The target was the guanine nucleotide exchange factor MSS4 homolog from Endopterygota.

Target sequence: MTEEADFSEQITDGKNKSNVRCQFCNCLMLKAQEGTYNQEEVDVPLMTQKQDRTADSLNSEPLKDFWLVKDMMTFENIGFSNTVDGRKFLVCADCERGPVGYHDLSTRHCYLALKRVVHKDT

Starting binder sequence: QFAFNLSSEENRRQLRYLRRIADRYERKKRAGRESAEEFFLNEVEFLMSSSPFPPYFVRIMRENGAGEDADKAYRIMRQIIEAMLRELRQ

This is the structural model for those sequences.
């Protein structure tokens, strides 16, 4: 990523100003003020449509803007996919699309990628 | 077992989380989603291997063979939920 985060309007005191929702089904994933903004460059598998599931595990892209959620029970709606190397990838639990972030098995922290979700109260 | 004698706050958090998972599975099954069982089993596997829940949840699920049959795992999860609800009502 070569640009500054263009998410400043979504951040209030280091937390998400608005509810965080799935890009595809609009289900509520995380309530306002429950995520902490965190920047760290991490390779995350590319998002794919449901019917093209075989390609998403082979290719990744660098993402750096995340909502840190320390306790997975904080989410209103989050699911996990199987993976290796100490991580599980996050998906929308309702429509199953993703990855929308990752879960670090050693810390049990979750990281929801700002670029892969929408920020809106409704 | 002592698994259900957690503080009311911790029990309510765990109960809410388990109910959301179980309700999602039931909803997806009723809607005919062919991925419903696989997705639910992935969630159960996560809870059994890396759960923020106390050891009692993992023990109950493992002792009852929940890891490979989604409908069986669902029934056991509903039994745990009902037991937790009974404890909170007391």
């Amino acid at each position: 990523m070569t640009e500054e985060a263009d998410f400043s309007e979504q951040i209030t005191d280091g937390k998400n100003k608005s509810n965080v929702r799935c890009q595809f089904c609009n289900c509520l994933m995380l309530k306002a003020q429950e995520g902490t903004y965190n920047q760290e460059e991490v390779d995350v598998p590319l998002m794919t449509q449901k019917q093209d599931r075989t390609a998403d595990s082979l290719n990744s892209e660098p993402l750096k803007d995340f909502w840190l959620v320390k306790d997975m029970m904080t989410f209103e709606n989050i699911g996990f996919s199987n993976t290796v190397d100490g991580r599980k990838f996050l998906v929308c639990a309702d429509c199953e699309r993703g990855p929308v972030g990752y879960h670090d098995l050693s810390t049990r922290h979750c990281y929801l990628a700002l670029k892969r979700v929408v920020h809106k109260d409704t | 077992q002592f698994a259900f004698n957690l503080s009311s706050e911790e029990n309510r958090r765990q109960l809410r989380y388990l109910r959301r998972i179980a309700d999602r599975y039931e909803r997806k099954k009723r809607a005919g989603r062919e991925s419903a069982e696989e997705f639910f089993l992935n969630e159960v596997e996560f809870l059994m291997s890396s759960s923020p829940f106390p050891p009692y949840f993992v023990r109950i699920m493992r002792e009852n063979g929940a890891g490979e049959d989604a409908d069986k795992a669902y029934r056991i999860m509903r039994q745990i939920i009902e037991a937790m609800l009974r404890e909170l009502r007391q």

Every structure and outcome described here came from computer prediction, and nothing was measured in a laboratory.

## Mutant 1: Arg27Lys

Arg27, on the binder's first helix, formed a salt bridge with target Asp94. Replacing it with lysine made no appreciable difference to the prediction, and the starting binder remained the parent sequence. Lys27 kept the positive charge but found no lasting partner, which suggested that this bridge was dispensable.

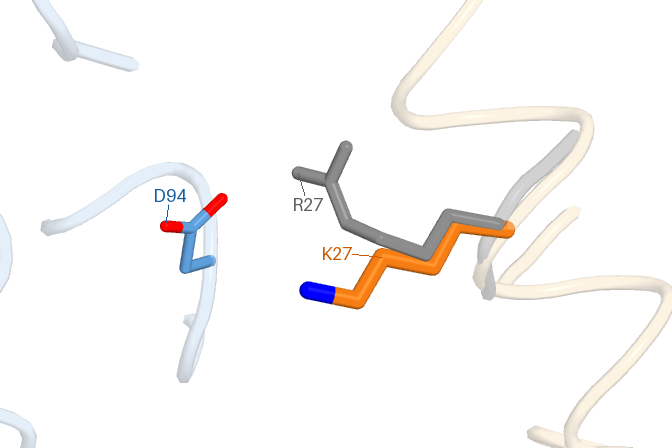
Arg27Lys is shown beside target Asp94, with the old side chain in gray, the new one in orange and the target in blue. Only one of the repeated predictions is pictured each time, with dashes for its possible hydrogen bonds; a bond that most other predictions lack is treated as absent in the text.

## Mutant 2: Arg20Phe + Glu45Arg

Binder Arg20, in helix 1, hydrogen-bonded to the backbone of target Phe75 and Glu76 and rested against Glu76, while Glu45, in helix 2, had no consistent contact. The calculation strongly disfavored this pair of replacements.

Phe20 lay against target Asn77 and Ala93, binder Arg16 reached target Met73 and Glu76, and Arg45 stayed unengaged. A phenyl ring cannot supply arginine's hydrogen bonds, a plausible cost, although the charge reversal at position 45 may also have mattered.

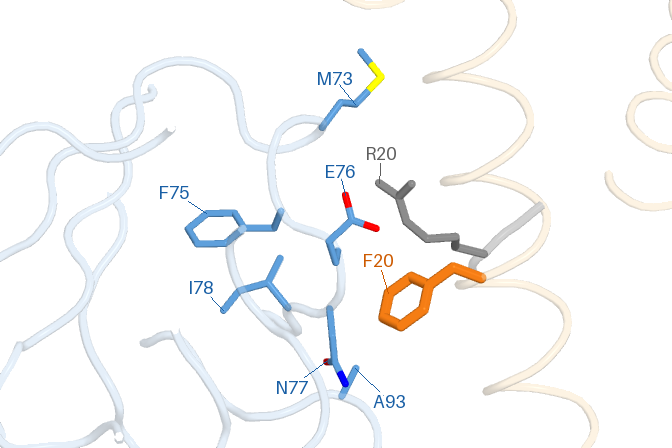
Arg20Phe is shown among target Met73, Phe75, Glu76, Asn77, Ile78 and Ala93.

## Mutant 3: Arg13Trp + Arg33Leu

Arg13, in the binder's first helix, made a salt bridge with target Asp71. Arg33, in the loop after that helix, made another with target Glu96 and bonded to the Asp94 backbone. Together the replacements were predicted to destabilize the complex severely.

The mutant could not be placed reliably on the target, so its contacts were unknown. Taking positive partners from two acidic sites was a possible cause.

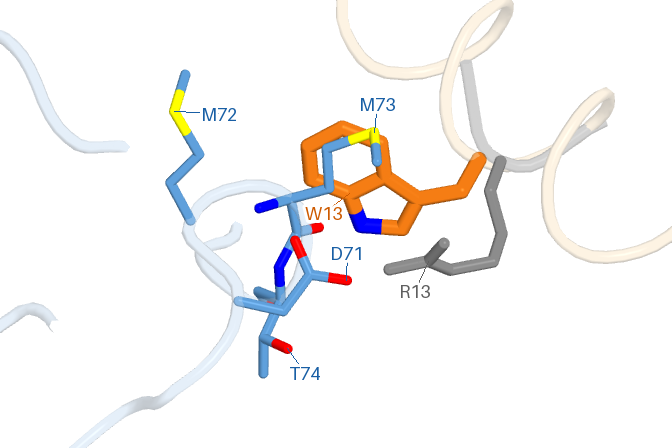
Arg13Trp is laid onto the pose of the parent sequence, near target Asp71, Met72, Met73 and Thr74.

## Mutant 4: Tyr17His + Arg20Tyr

These positions sat about a turn apart on binder helix 1. Tyr17 leaned on target Met72 and Met73, and Arg20 held the backbone of target Phe75 and Glu76. The combination was expected to hurt a great deal.

No trustworthy arrangement of the two proteins emerged. Histidine offers methionines less nonpolar surface, and tyrosine lacks arginine's charge and multiple hydrogen-bond donors, so either replacement could have been responsible.

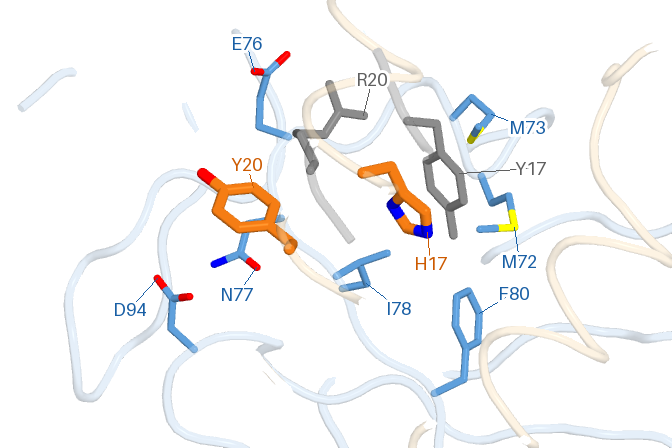
Tyr17His + Arg20Tyr appears with target residues including Met72, Met73, Glu76 and Asn77.

## Mutant 5: Arg24Asn + Phe39Ile

Binder Arg24, from helix 1, and Phe39, from helix 2, both touched target Ala93, and Phe39 also covered target Val91 and Glu96. This mutant was heavily disfavored by the calculation.

Its position on the target was too uncertain to interpret. Both new side chains were shorter and may have failed to reach that target loop, and asparagine also removed a positive charge from acidic surroundings.

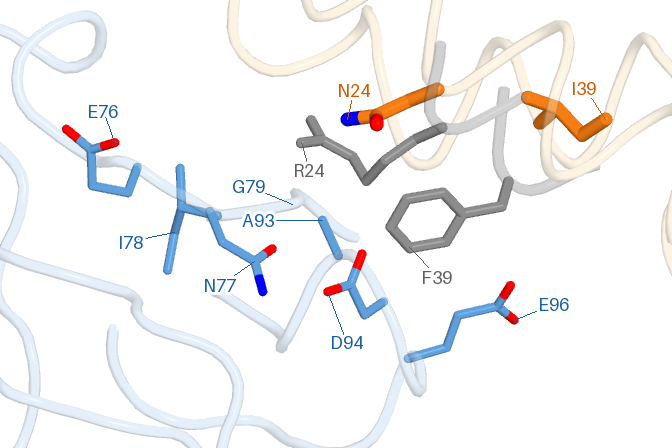
Arg24Asn + Phe39Ile is superimposed on the pose of the parent sequence, with target residues including Asn77, Ala93, Asp94 and Glu96.

## Mutant 6: Arg20Leu + Lys28Arg

On binder helix 1, Arg20 bonded to the target backbone at Phe75 and Glu76. Lys28 bonded to the backbone of target Ala93, lay against Asp94 and paired with Glu96. Replacing both was expected to hurt.

Leu20 only grazed its neighbors, and Arg28 retained Glu96 alone. Binder Arg16 picked up bonds to target Met73, Phe75 and Glu76, but these apparently did not make up for the backbone bonds lost at both replaced positions.

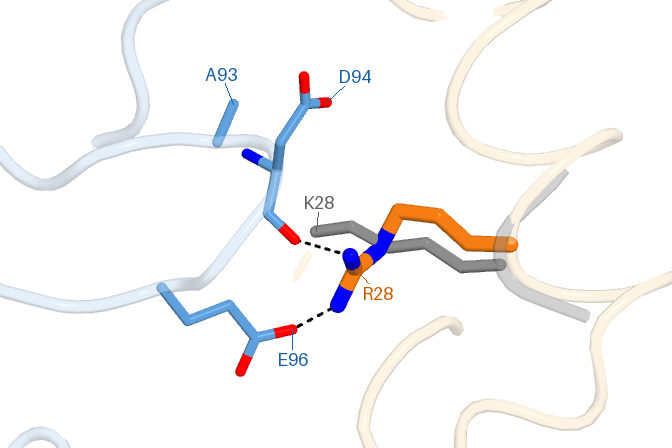
Lys28Arg is drawn with target Ala93, Asp94 and Glu96.

## Mutant 7: Lys28Ala + Glu43Asn

Binder Lys28 engaged target Ala93, Asp94 and Glu96, whereas Glu43, in helix 2, merely brushed target Ile78, Gly79 and Ala93. A large destabilization of the complex was predicted for the double replacement.

There was no dependable structure to inspect. Because alanine can form neither lysine's salt bridge nor its side-chain hydrogen bond, position 28 was the likelier source, though it was not tested alone.

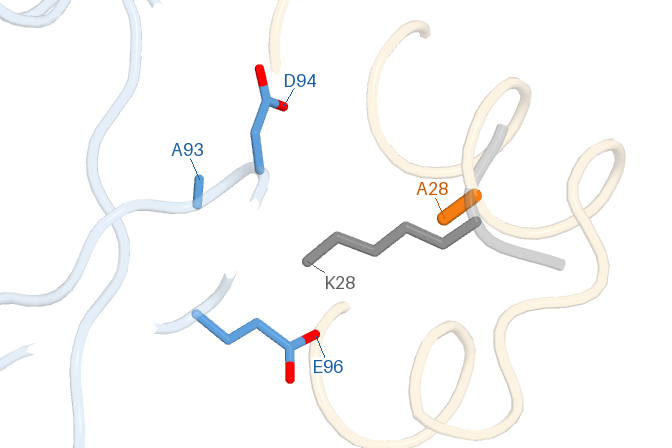
Lys28Ala is shown next to target Ala93, Asp94 and Glu96.

## Mutant 8: Arg13Tyr + Lys28His

Toward opposite ends of binder helix 1, Arg13 paired with target Asp71, and Lys28 with target Glu96 and the Ala93 backbone. The calculation disfavored these replacements by a wide margin.

Tyr13 settled against target Met73 and bonded to the Thr74 backbone, while His28 scarcely reached target Ala93 and Asp94. Both salt bridges were gone, and histidine was probably too short and too weakly charged to do lysine's job at position 28.

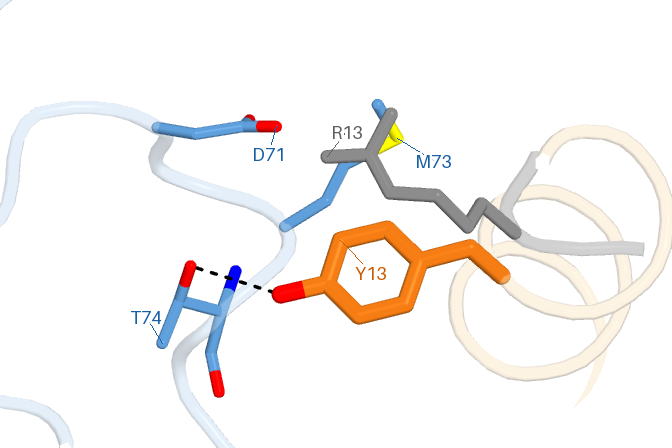
Arg13Tyr is seen with target Asp71, Met73 and Thr74.

## Mutant 9: Phe46Leu

Phe46, in binder helix 2, sat against a target patch made of Met72, Phe80, Lys88 and His103. Leucine here was predicted to stabilize the complex, and the mutant became the parent sequence.

Leu46 touched the same patch. Along the helix, binder Phe39 and Asn42 gained contact with target Phe80, and binder Glu38 bonded to target Asn82, although some packing on target Ala93 and Asp94 was lost. The smaller side chain seemingly let helix 2 settle more snugly.

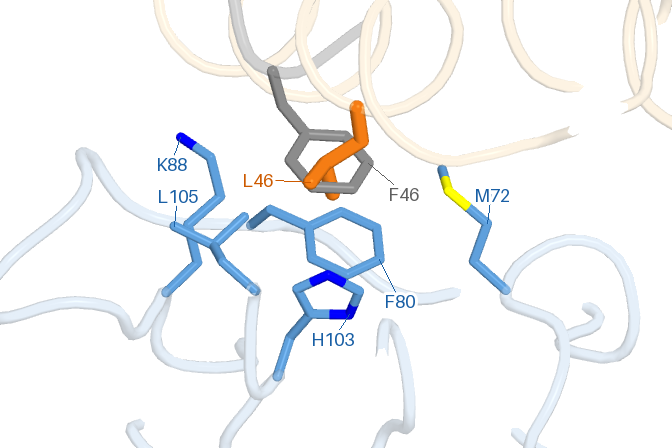
Phe46Leu is shown amid target Met72, Phe80, Lys88, His103 and Leu105.

## Mutant 10: Arg24Asp + Arg33Phe

In the new parent sequence, Arg24 bonded to target Asn77 and the Glu76 backbone and touched Ala93. The binder's loop residue Arg33 still held target Asp94 and Glu96. This pair was disfavored by the calculation.

Asp24 put a negative charge near target Asp94, Phe33 made only glancing contact with Glu96, and binder Arg20 lost its bond to target Phe75. Charge repulsion and the missing salt bridge probably both contributed.

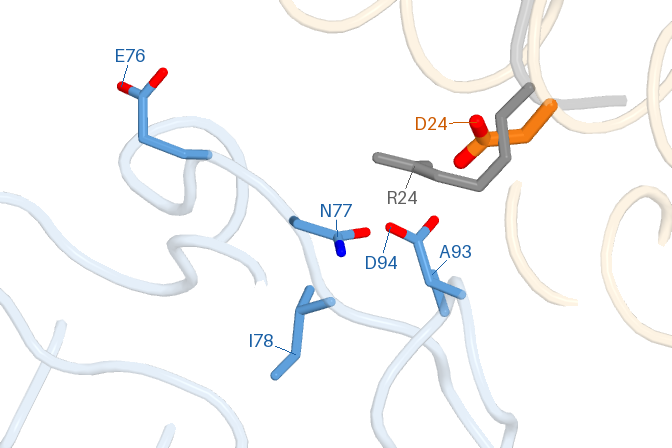
Arg24Asp is drawn with target Glu76, Asn77, Ile78, Ala93 and Asp94.

## Mutant 11: Glu38Ser

Binder Glu38 reached from helix 2 to form a hydrogen bond with target Asn82. Serine in its place was expected to hurt.

Ser38 had no persistent partner, and new interactions of binder Arg13 with target Thr74 and binder Arg20 with target Glu76 did not compensate. Serine presumably lacked the reach or the negative charge useful at this position.

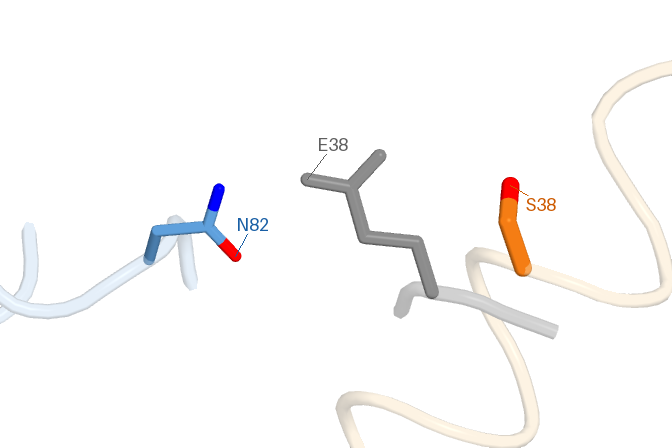
Glu38Ser appears beside target Asn82.

## Mutant 12: Ser49Ile

Ser49, near the end of binder helix 2, made only faint contact with target Arg108. The replacement with isoleucine was predicted to destabilize the complex.

Ile49 just skimmed target Leu105 and Arg108. Meanwhile the backbone of binder Ser50 lost its bond to Arg108, and binder Phe53 left target Met73. The branched side chain may have disturbed the adjoining binder loop while adding little packing of its own.

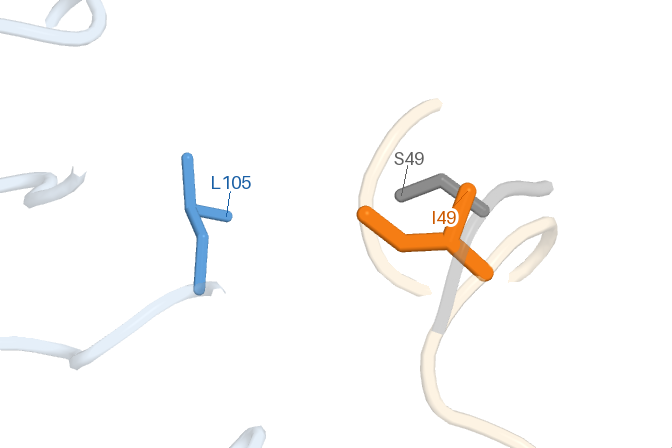
Ser49Ile is shown near target Leu105.

## Mutant 13: Tyr17Phe

Tyr17, in binder helix 1, rested on target Met73, and phenylalanine removed only its hydroxyl group. The calculation strongly disfavored the change.

Phe17 touched both target Met72 and Met73, so the contacts did not explain the result. The single replacement pointed to a role for the hydroxyl, although no hydrogen bond from it to the target had appeared.

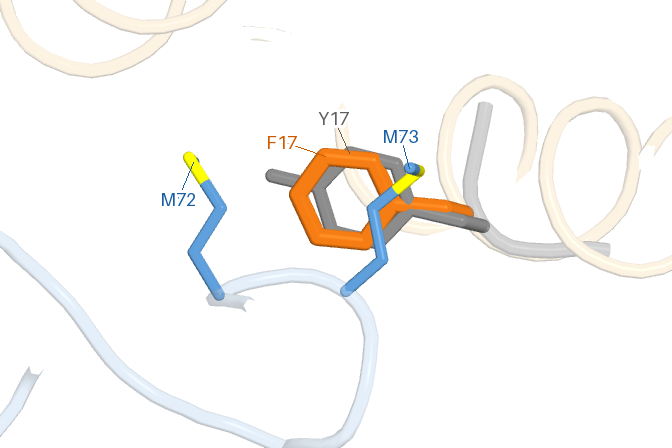
Tyr17Phe is pictured with target Met72 and Met73.

## Mutant 14: Arg13Leu + Asn42His

Binder Arg13 paired with target Asp71 and touched Met73. Asn42, in helix 2, lay on target Phe80 and bonded to its backbone, as well as to target Asn82 and Lys88. These replacements were expected to hurt badly.

Leu13 hardly met Met73, and His42 kept only the bond to Asn82. Binder Glu38 and Phe39 also lost contacts in that region. The compact amide of asparagine likely suited this network better than a ring, though losing the Asp71 interaction could have added to the cost.

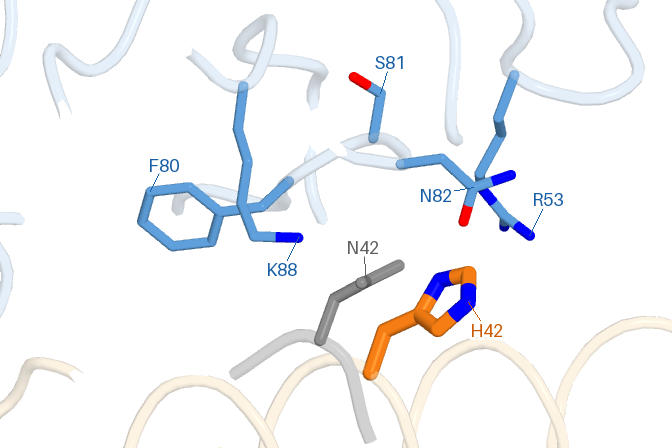
Asn42His is shown with target Arg53, Phe80, Ser81, Asn82 and Lys88.

## Mutant 15: Tyr17Asp + Glu43Gln

Binder Tyr17 lay against target Met73, and binder Glu43 against target Phe80. The two replacements together were predicted to destabilize the complex.

Both new residues kept those partners, but binder Gln14, Arg20 and Ser50 lost contacts with target Met73, Glu76 and Arg108, respectively. A small, charged aspartate may have been a poor neighbor for methionine, yet the contacts left unclear why this pair cost less than Tyr17Phe.

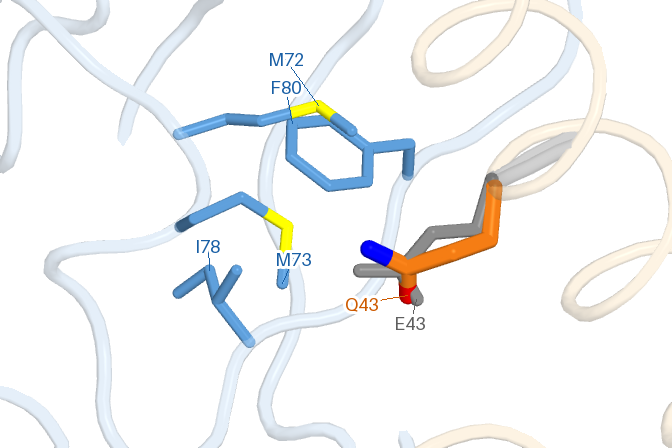
Glu43Gln is drawn with target Met72, Met73, Ile78 and Phe80.

## Mutant 16: Arg24Lys + Phe39Tyr

Arg24, on binder helix 1, contacted target Glu76, Asn77 and Ala93, while Phe39, on helix 2, met target Phe80, Val91 and Glu96. The calculation favored this mutant, and both replacements joined Leu46 in the parent sequence.

Lys24 kept Asn77 and Ala93 and added a salt bridge to target Asp94, while Tyr39 shifted to target Gly79. Binder Arg13 and Arg20 gained interactions with target Thr74 and Glu76, although binder Glu38 lost its bond to Asn82. Better charge pairing was a plausible reason, but neither replacement could be credited separately.

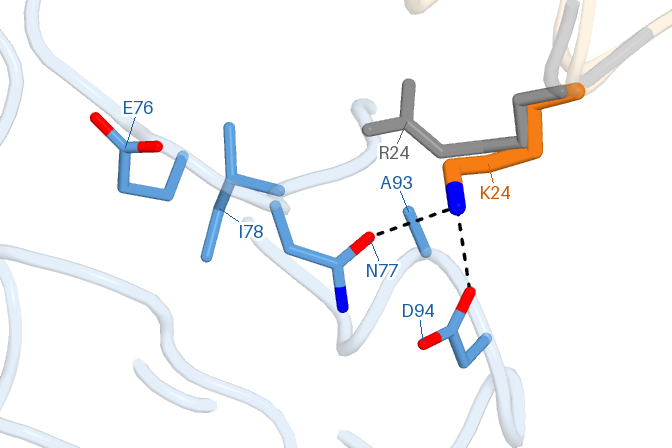
Arg24Lys is shown among target Glu76, Asn77, Ile78, Ala93 and Asp94.

## Mutant 17: Arg13His + Leu46Ala

Binder Arg13 now paired with target Asp71 and bonded to Thr74, and Leu46 covered target Met72, Phe80, Lys88 and His103. The combination was expected to help, and it was carried forward as the parent sequence.

His13 hydrogen-bonded to Asp71 and leaned on target Met73, while Ala46 kept all of leucine's partners except His103. Binder Arg16 gained a bond to the Met73 backbone and binder Glu45 met Lys88, although binder Arg20, Glu38 and Tyr39 gave up some contacts. The result fitted the idea that less bulk at position 46 eased the seating of helix 2, but histidine may have contributed too.

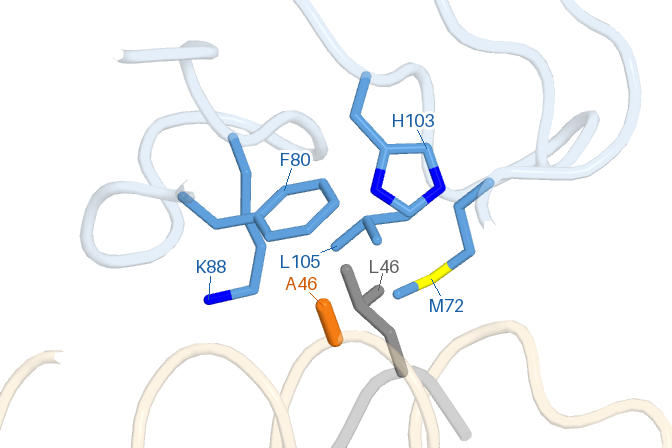
Leu46Ala is seen amid target Met72, Phe80, Lys88, His103 and Leu105.

## Mutant 18: Asn5Gly + Glu38Asp

Asn5, in the binder's opening loop, had no regular target partner, and Glu38 by now lay against target Arg53 in a salt bridge. The calculation was indifferent to these replacements, so the parent sequence was retained.

Gly5 stayed out of the interface, and Asp38 preserved the bridge. Considered alongside the earlier serine, this suggested that charge mattered more than length at position 38.

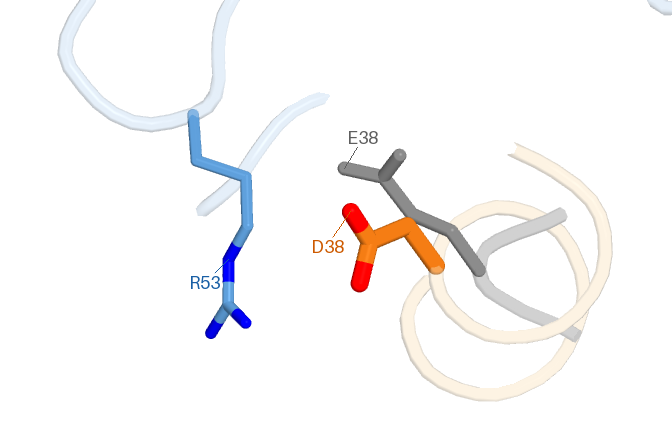
Glu38Asp is shown beside target Arg53.

## The resulting design and the target's preferences

The best design was mutant 17, which carried Arg13His + Arg24Lys + Phe39Tyr + Phe46Ala relative to the starting binder. The calculation favored it greatly over the start and modelled its interface with confidence.

Final binder sequence: QFAFNLSSEENRHQLRYLRRIADKYERKKRAGRESAEEYFLNEVEALMSSSPFPPYFVRIMRENGAGEDADKAYRIMRQIIEAMLRELRQ

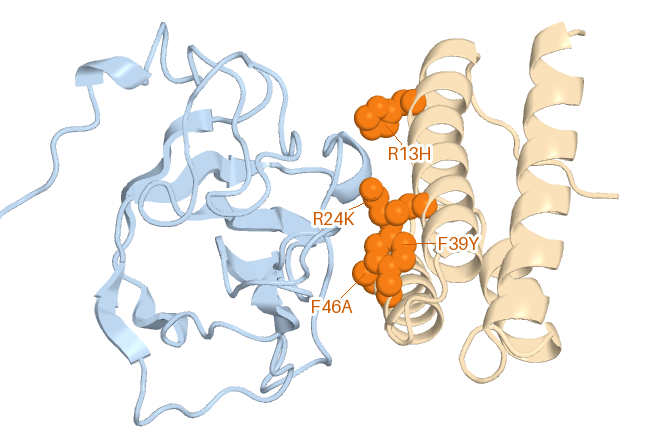
The whole final complex is shown with the target in pale blue, the binder in pale orange and the side chains that differ from the start as orange spheres.

Along binder helix 1, the predictions favored long, positive side chains able to bond to both the acidic groups and the backbone of the target's loops. Arg16 and Arg20 served target Glu76, Lys24 served Asn77 and Asp94, and Lys28 served Ala93, Asp94 and Glu96. Target Met72 and Met73 formed a nonpolar patch, covered by binder Tyr17 and Leu47 with help from Gln14 and Phe53. Tyrosine was preferred at position 17, and the favored residues at position 13, histidine and arginine, both kept a polar link to target Asp71.

Along binder helix 2, the predictions favored an acid at position 38 facing target Arg53, asparagine at 42 against target Phe80, and something smaller than phenylalanine at 46. The best design also kept an aromatic residue at 39 and paired binder Glu45 with target Lys88.

The replacements to avoid, according to the calculation, were phenylalanine at binder position 17, serine at 38 and isoleucine at 49, each tested alone. Paired replacements argued less directly against hydrophobic or aromatic residues at 20 and 33, against giving up Lys28 or Asn42, and against removing or reversing the positive charge at 24.